Client: The target is the phage tail assembly protein from Xenorhabdus.

Target sequence: MEKTKVITLNKQIESNDGKEVYTEIHLREPALFEVEQFYEMDKKSNPLAAMRLLITLVSGVPETVLKKMAISDFRQCEVFLTHFLAYTPSSNGND

Starting minibinder: SPSDSLFEESARPLLETMRYYRDNGLITEEQYEALRARVLEIEEAYEEGGDEFEHLGALFGVFMELIRLARAA

Computed backbone of the complex, before any changes:
């Protein structure tokens, strides 16, 4: 599976002052502690907030900017990152 | 498999992960069957031509429920 992904945004997003403009989001595989933060945020808040936090952690894009994402762009990030949040059977050969 | 939609890229790994969790005792057979039934309903709705991104959200909901069930076990 790919360990990084560039999501080209259907709708660009920007900081409130307009100085930071994003036309794409660069995602990497999260580290263990970032996955732990995802699970903790889901426990204390909700799945969308947890995923938004995870995207901030692995992209460097501030959460305030991410809140402006089109939902379709957000779902593309979500699909990529969800692959790392579950243990898949293929690497262990248990079947 | 052929080049897949974003829906298929999400659905296939979810089903594989659900089986892995059942096989390793992280969820029960009954829980697995309930989650599987939800995925099948989402797939049917997707095939009927609804909004792909709403269906992706529903799949993510199933994934999060899977994780929550495993944590409670």
């Amino acid at each position: 599976m790919e360990k990084t992904k560039v999501i080209t945004l259907n709708k660009q997003i920007e900081s409130n002052d307009g100085k930071e403009v994003y036309t794409e989001i660069h995602l990497r595989e999260p580290a263990l502690f970032e996955v732990e933060q995802f699970y903790e945020m889901d426990k204390k808040s909700n799945p969308l907030a947890a995923m938004r936090l995870l995207i901030t952690l692995v992209s460097g894009v501030p959460e305030t900017v991410l809140k402006k994402m089109a939902i379709s762009d957000f779902r593309q990030c979500e699909v990529f990152l969800t692959h790392f949040l579950a243990y898949t059977p293929s690497s262990n050969g248990n079947d | 498999s052929p080049s897949d939609s974003l829906f298929e890229e999400s659905a296939r790994p979810l089903l594989e992960t659900m089986r892995y969790y059942r096989d390793n005792g992280l969820i029960t057979e009954e829980q697995y069957e309930a989650l599987r039934a939800r995925v099948l309903e989402i797939e049917e709705a997707y095939e009927e031509g609804g909004d792909e991104f709403e269906h992706l959200g529903a799949l993510f909901g199933v994934f999060m429920e899977l994780i929550r069930l495993a944590r409670a076990a």

Consultant: Every structure and effect on binding here is a prediction, presumably a reasonable guess, rather than a measurement.

Client: What happens with phenylalanine in place of the binder's Tyr21 and leucine in place of its Asp23?

Consultant: Tyr21 grazes the target's Ala86 and Tyr87, while Asp23 has no lasting contact. Computed binding is about level, so the starting design remains our reference, the one each mutant is built on and compared with. Phe21 still brushes Tyr87, suggesting that the hydroxyl matters little here.

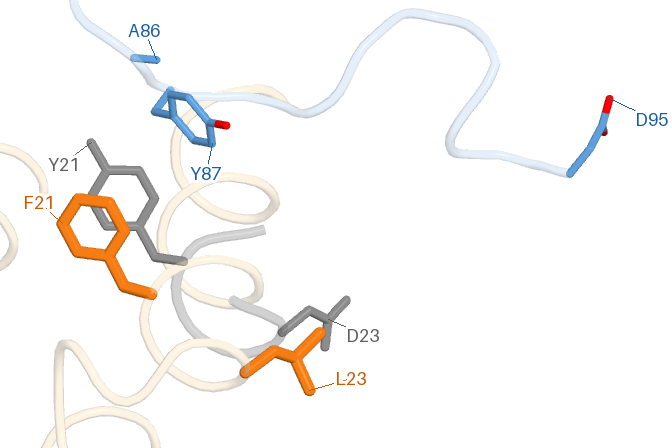
Phenylalanine in place of Tyr21 and leucine in place of Asp23, with old side chains gray, new ones orange, and target Ala86, Tyr87 and Asp95 blue. Only one of the repeated predictions is pictured each time, with dashes for its possible hydrogen bonds; the text counts only contacts that most of the models share.

Client: And valine in place of Phe60, with asparagine in place of Arg71?

Consultant: Both are on the binder's third helix. Phe60 nestles among target Phe38, Pro47, Met51 and Glu78, and Arg71 forms a salt bridge with target Asp42. Computed binding goes down sharply, with no reliable bound arrangement. Valine is probably too small for that largely nonpolar patch, though the lost charge may contribute.

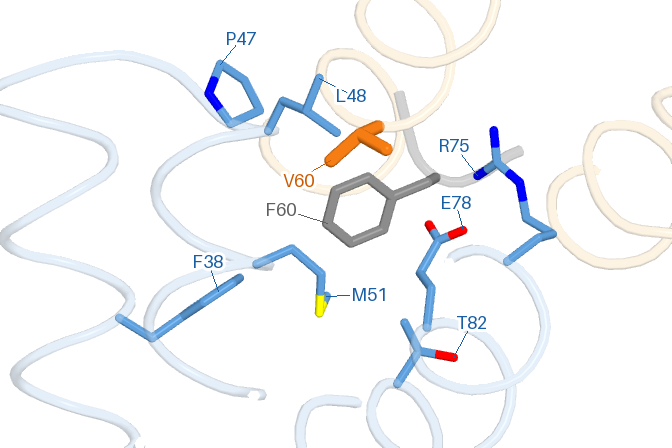
Valine in place of Phe60, with target Phe38, Pro47, Met51 and Glu78.

Client: What about tyrosine in place of both Phe53 and Arg71?

Consultant: Phe53, also on the third helix, rests against target Ser72 and Arg75, while Arg71 pairs with Asp42. Computed binding holds steady, and the reference stays. Tyr53 keeps the same neighbors and Tyr71 finds no stable partner, so that salt bridge looks dispensable.

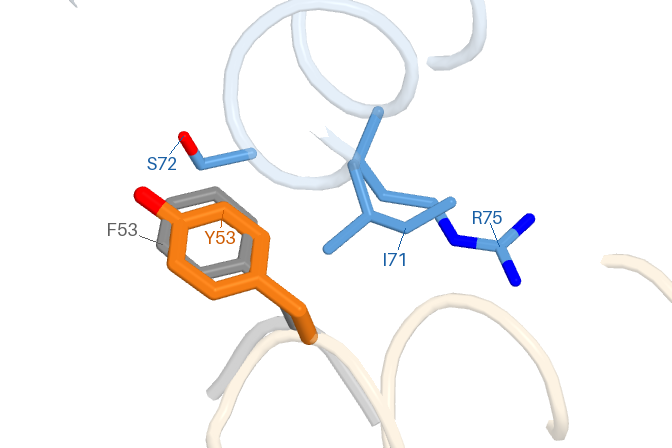
Tyrosine in place of Phe53, with target Ile71, Ser72 and Arg75.

Client: On the first helix, how do arginine in place of Leu6 and leucine in place of Glu9 fare?

Consultant: Leu6 lies against target Val79, and Glu9 has a backbone hydrogen bond with target His83. This mutant's computed binding goes down, and its placement is uncertain. A charged arginine plausibly suits the nonpolar valine poorly, but either substitution could be responsible.

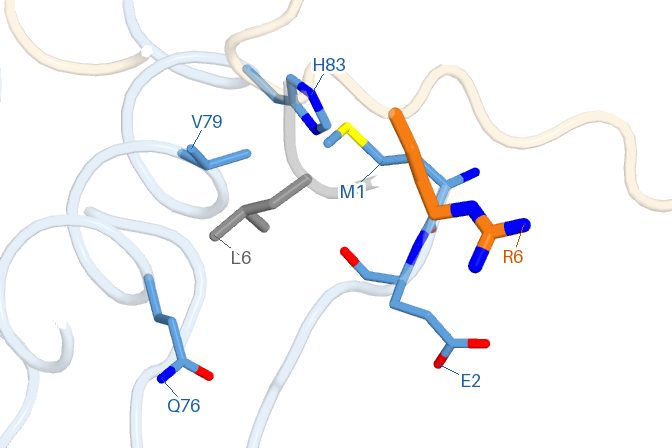
Arginine in place of Leu6, overlaid on the reference pose, with target Gln76, Val79 and His83.

Client: Suppose we take tryptophan in place of Gly57 and glycine in place of Arg68?

Consultant: On the third helix, Gly57 skims target Arg75, and Arg68 makes a salt bridge with target Asp42. Computed binding goes far down, leaving no trustworthy complex. Tryptophan may crowd a tight spot, while glycine removes the charge and could loosen the helix.

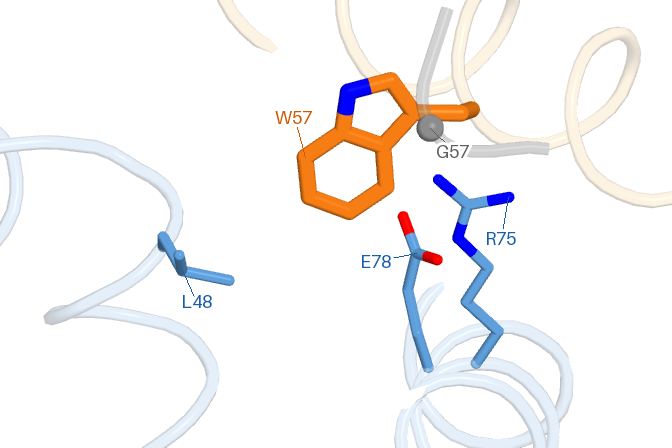
Tryptophan in place of Gly57, with target Leu48, Arg75 and Glu78.

Client: What of methionine in place of Thr17 and leucine in place of Tyr20?

Consultant: These first-helix residues face a target loop, where Thr17 lightly meets Ala86, Tyr87 and Thr88, and Tyr20 leans on Tyr87 and Pro89. Computed binding goes down, and the new contacts are unclear. Leucine may match those rings less well than tyrosine does, or methionine may be too long.

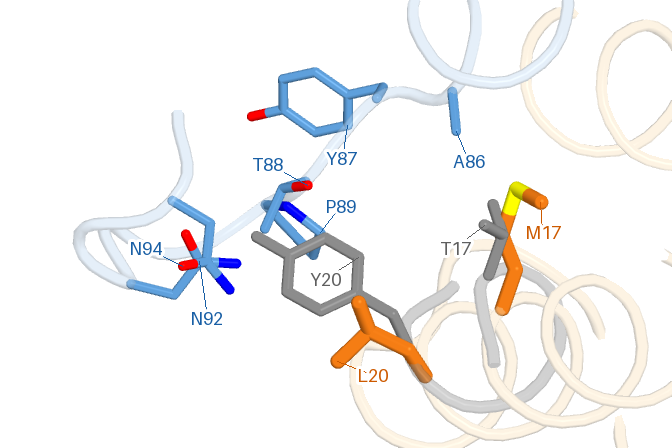
Leucine in place of Tyr20 and methionine in place of Thr17, with target Ala86, Tyr87, Thr88 and Pro89.

Client: And leucine in place of Phe53, with serine in place of Arg71?

Consultant: Phe53 contacts target Ser72 and Arg75, and Arg71 target Asp42. Here computed binding goes down, without a dependable pose. Since tyrosines are tolerated at both positions, the lost salt bridge alone is an unlikely explanation. Leucine's shape may fit poorly, or serine may weaken the helix.

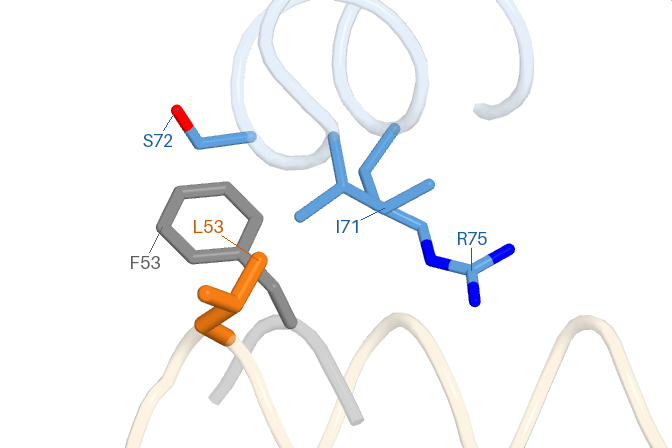
Leucine in place of Phe53, with target Ile71, Ser72 and Arg75.

Client: How about leucine in place of Tyr20, now with glutamine in place of Phe63?

Consultant: Tyr20 meets target Tyr87 and Pro89, while Phe63, on the third helix, covers target Thr82, Leu85 and Ala86. Computed binding goes down steeply, and no convincing complex emerges. The drop exceeds that of the other Leu20 mutant, hinting that position 63 needs its nonpolar bulk, although neither mutant isolates it.

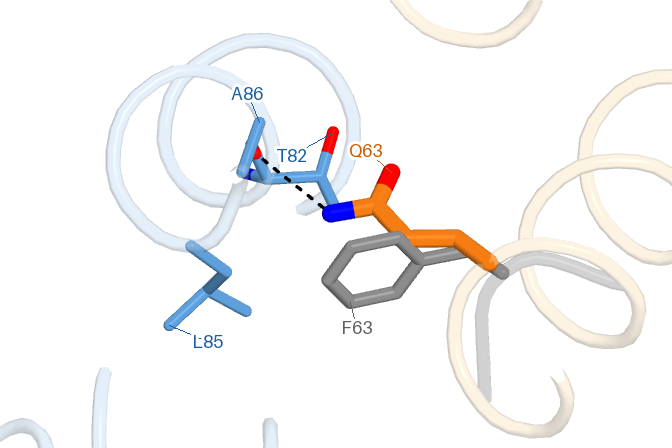
Glutamine in place of Phe63, with target Thr82, Leu85 and Ala86.

Client: What do serine in place of Thr17 and phenylalanine in place of Tyr21 do?

Consultant: Both original residues only brush the target loop around Ala86 and Tyr87. Computed binding goes down a long way, with no settled pose. Phe21 is tolerated alongside Leu23, so suspicion falls on Ser17 or the combination. Such light contacts do not explain so large a loss.

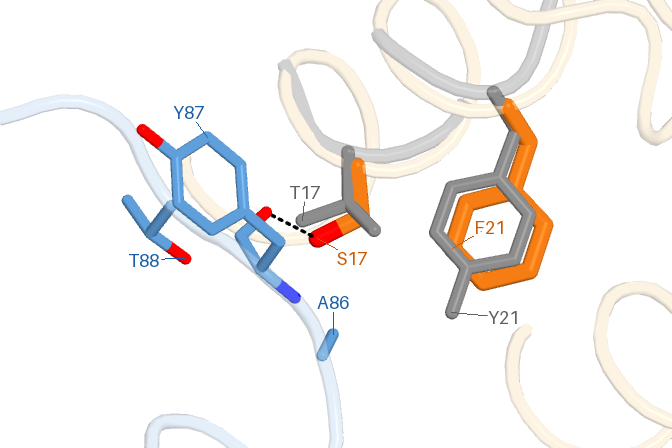
Serine in place of Thr17 and phenylalanine in place of Tyr21, with target Ala86, Tyr87 and Thr88.

Client: And valine in place of Glu43, with glutamine in place of Ile67?

Consultant: Glu43, on the second helix, has no regular target partner, and Ile67, on the third, rests on target Tyr39. Computed binding goes up, making this mutant the reference. Gln67 keeps that packing and adds hydrogen bonds to Tyr39 and the backbone of target Leu85. The binder's Tyr21 now lies against target Tyr87 and hydrogen-bonds to its backbone. Val43 stays out of the interface, so glutamine's amide, satisfying nearby polar groups, is the likelier cause, though it is not tested alone.

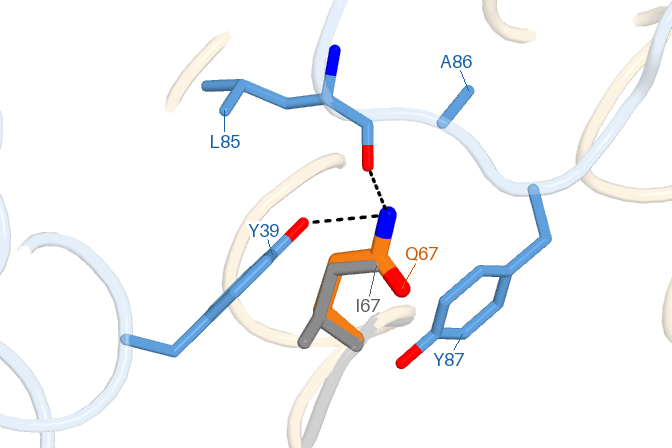
Glutamine in place of Ile67, with target Tyr39, Leu85, Ala86 and Tyr87.

Client: What about methionine in place of Phe60 and histidine in place of Arg68?

Consultant: Phe60 occupies the target patch of Phe38, Pro47, Met51 and Glu78, and Arg68 pairs with target Asp42. Computed binding goes down heavily, and the binder cannot be placed reliably. Flexible methionine may be a poor stand-in for a flat ring, and histidine, shorter and mostly neutral, is unlikely to keep the salt bridge.

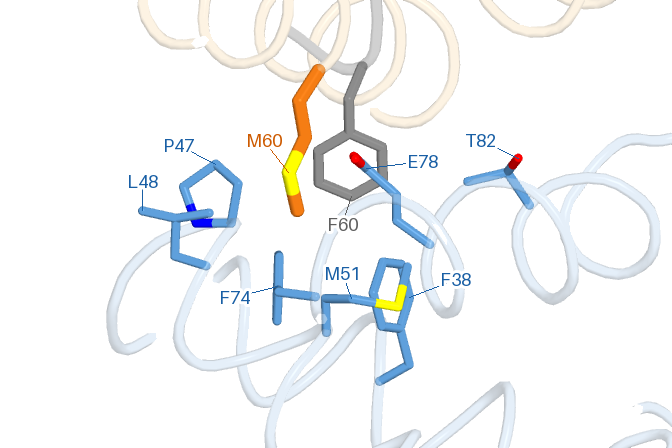
Methionine in place of Phe60, with target Phe38, Pro47, Met51 and Glu78.

Client: Suppose we have phenylalanine in place of Pro13 and leucine in place of Arg71?

Consultant: In this reference, Pro13 on the first helix just reaches target His83, and Arg71 only grazes target Tyr39. Computed binding goes up greatly, and this becomes the reference. Phe13 presses against target Thr82 and His83, and Leu71 against target Tyr87. Both add nonpolar contact, and removing proline may steady the helix, but their contributions cannot be separated.

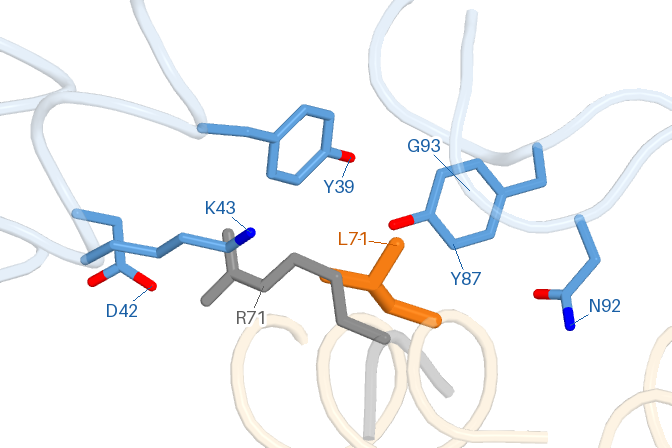
Leucine in place of Arg71, with target Tyr39, Asp42 and Tyr87.

Client: And asparagine in place of Glu9, with histidine in place of Met64?

Consultant: Glu9 now skims target Val79 and His83, while Met64, on the third helix, fits among target Phe38, Tyr39, Asp42 and Pro47. Computed binding goes far down, with no credible pose. A rigid, polar histidine probably fits badly where methionine can flex, though Asn9 may share the blame.

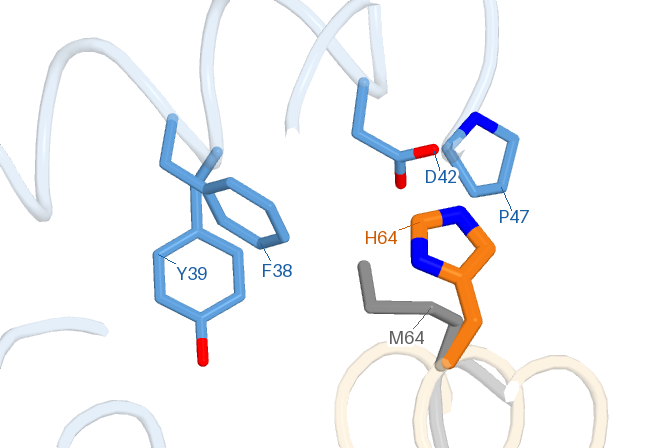
Histidine in place of Met64, overlaid on the reference pose, with target Phe38, Tyr39, Asp42 and Pro47.

Client: How do histidine in place of Tyr21 and asparagine in place of Phe53 fare?

Consultant: Tyr21 lies against target Tyr87 and hydrogen-bonds to its backbone, and Phe53 rests on target Ser72 and Arg75. Computed binding goes up, so both substitutions join the reference. Asn53 contacts target Ile71, Ser72 and Arg75, with a backbone hydrogen bond to Arg75. His21 merely brushes target Thr88, and the binder's Tyr20 loses touch with target Pro89. The gain thus seems likelier to come from Asn53, whose small polar side chain may suit this fairly polar site, but that is an inference.

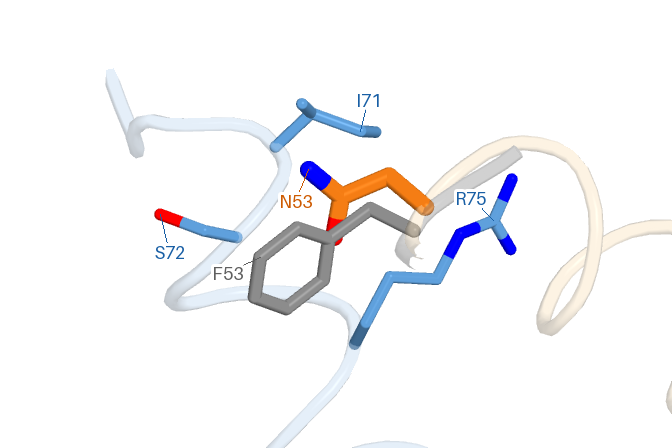
Asparagine in place of Phe53, with target Ile71, Ser72 and Arg75.

Client: What of aspartate in place of Asn53 and arginine in place of Leu71?

Consultant: Asn53 has the contacts just described, and Leu71 now leans on target Tyr39. Computed binding goes down sharply, and the pose becomes uncertain. Aspartate might be expected to suit target Arg75, and arginine occupies position 71 in earlier references, so the cause is unclear. Losing the neutral amide, the leucine packing or both may matter.

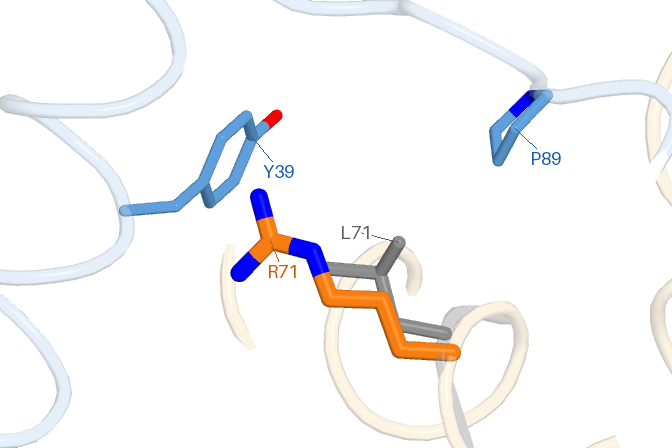
Arginine in place of Leu71, overlaid on the reference pose, with target Tyr39 and Pro89.

Client: And proline in place of Phe13, with isoleucine in place of Gln67?

Consultant: Phe13 covers target Thr82 and His83. Gln67 touches target Tyr39 and Ala86 and hydrogen-bonds to Tyr39 and the Leu85 backbone. Computed binding goes down by a wide margin. Pro13 keeps only His83, and Ile67 meets Tyr39 without the hydrogen bonds, although the binder's Thr17 gains contact with Ala86. This supports the value of Phe13 and Gln67 together, without ranking them.

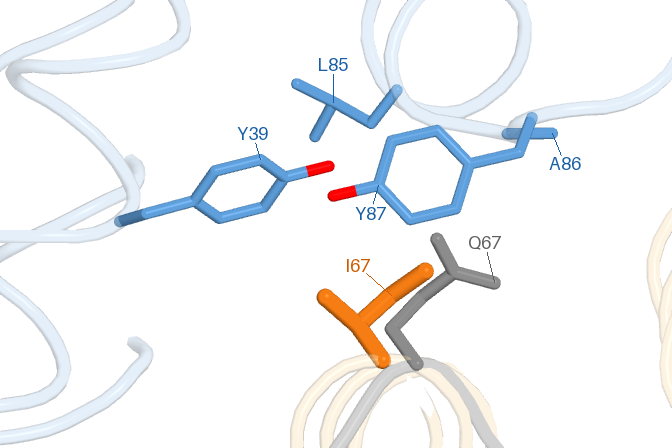
Isoleucine in place of Gln67, with target Tyr39, Leu85, Ala86 and Tyr87.

Client: Which design comes out best overall?

Consultant: The reference carrying Phe13, His21, Val43, Asn53, Gln67 and Leu71. Its computed binding is far above the starting design's, and its interface is predicted with confidence.

Its sequence: SPSDSLFEESARFLLETMRYHRDNGLITEEQYEALRARVLEIVEAYEEGGDENEHLGALFGVFMELQRLALAA

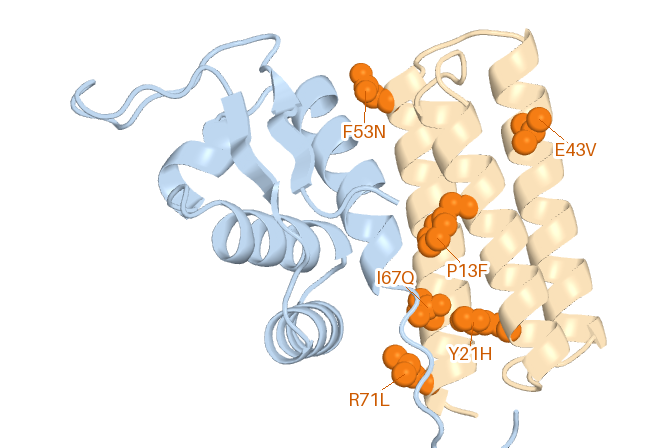
The final complex, with the target pale blue, the binder pale orange, and side chains that differ from the start as orange spheres.

Client: So what does this target want from a binder?

Consultant: The predictions favor a nonpolar center on the binder's third helix, with aromatic Phe60 and flexible Met64 against target Phe38 and Pro47, and Phe63 against target Thr82 and Leu85. Around it they favor neutral amides at 53 and 67, a positive Arg68 for target Asp42, and leucine at 71 near target Tyr39. On the first helix, they favor nonpolar Leu6 against target Val79, a ring at 13 over target Thr82 and His83, and keeping Thr17 and Tyr20 beside the target loop.

They disfavor mutants that shrink the central residues or make them polar, add bulk at 57, remove Arg68, or put a charge at 6 or 53. Because the substitutions all come in pairs, each preference for a single position remains an inference.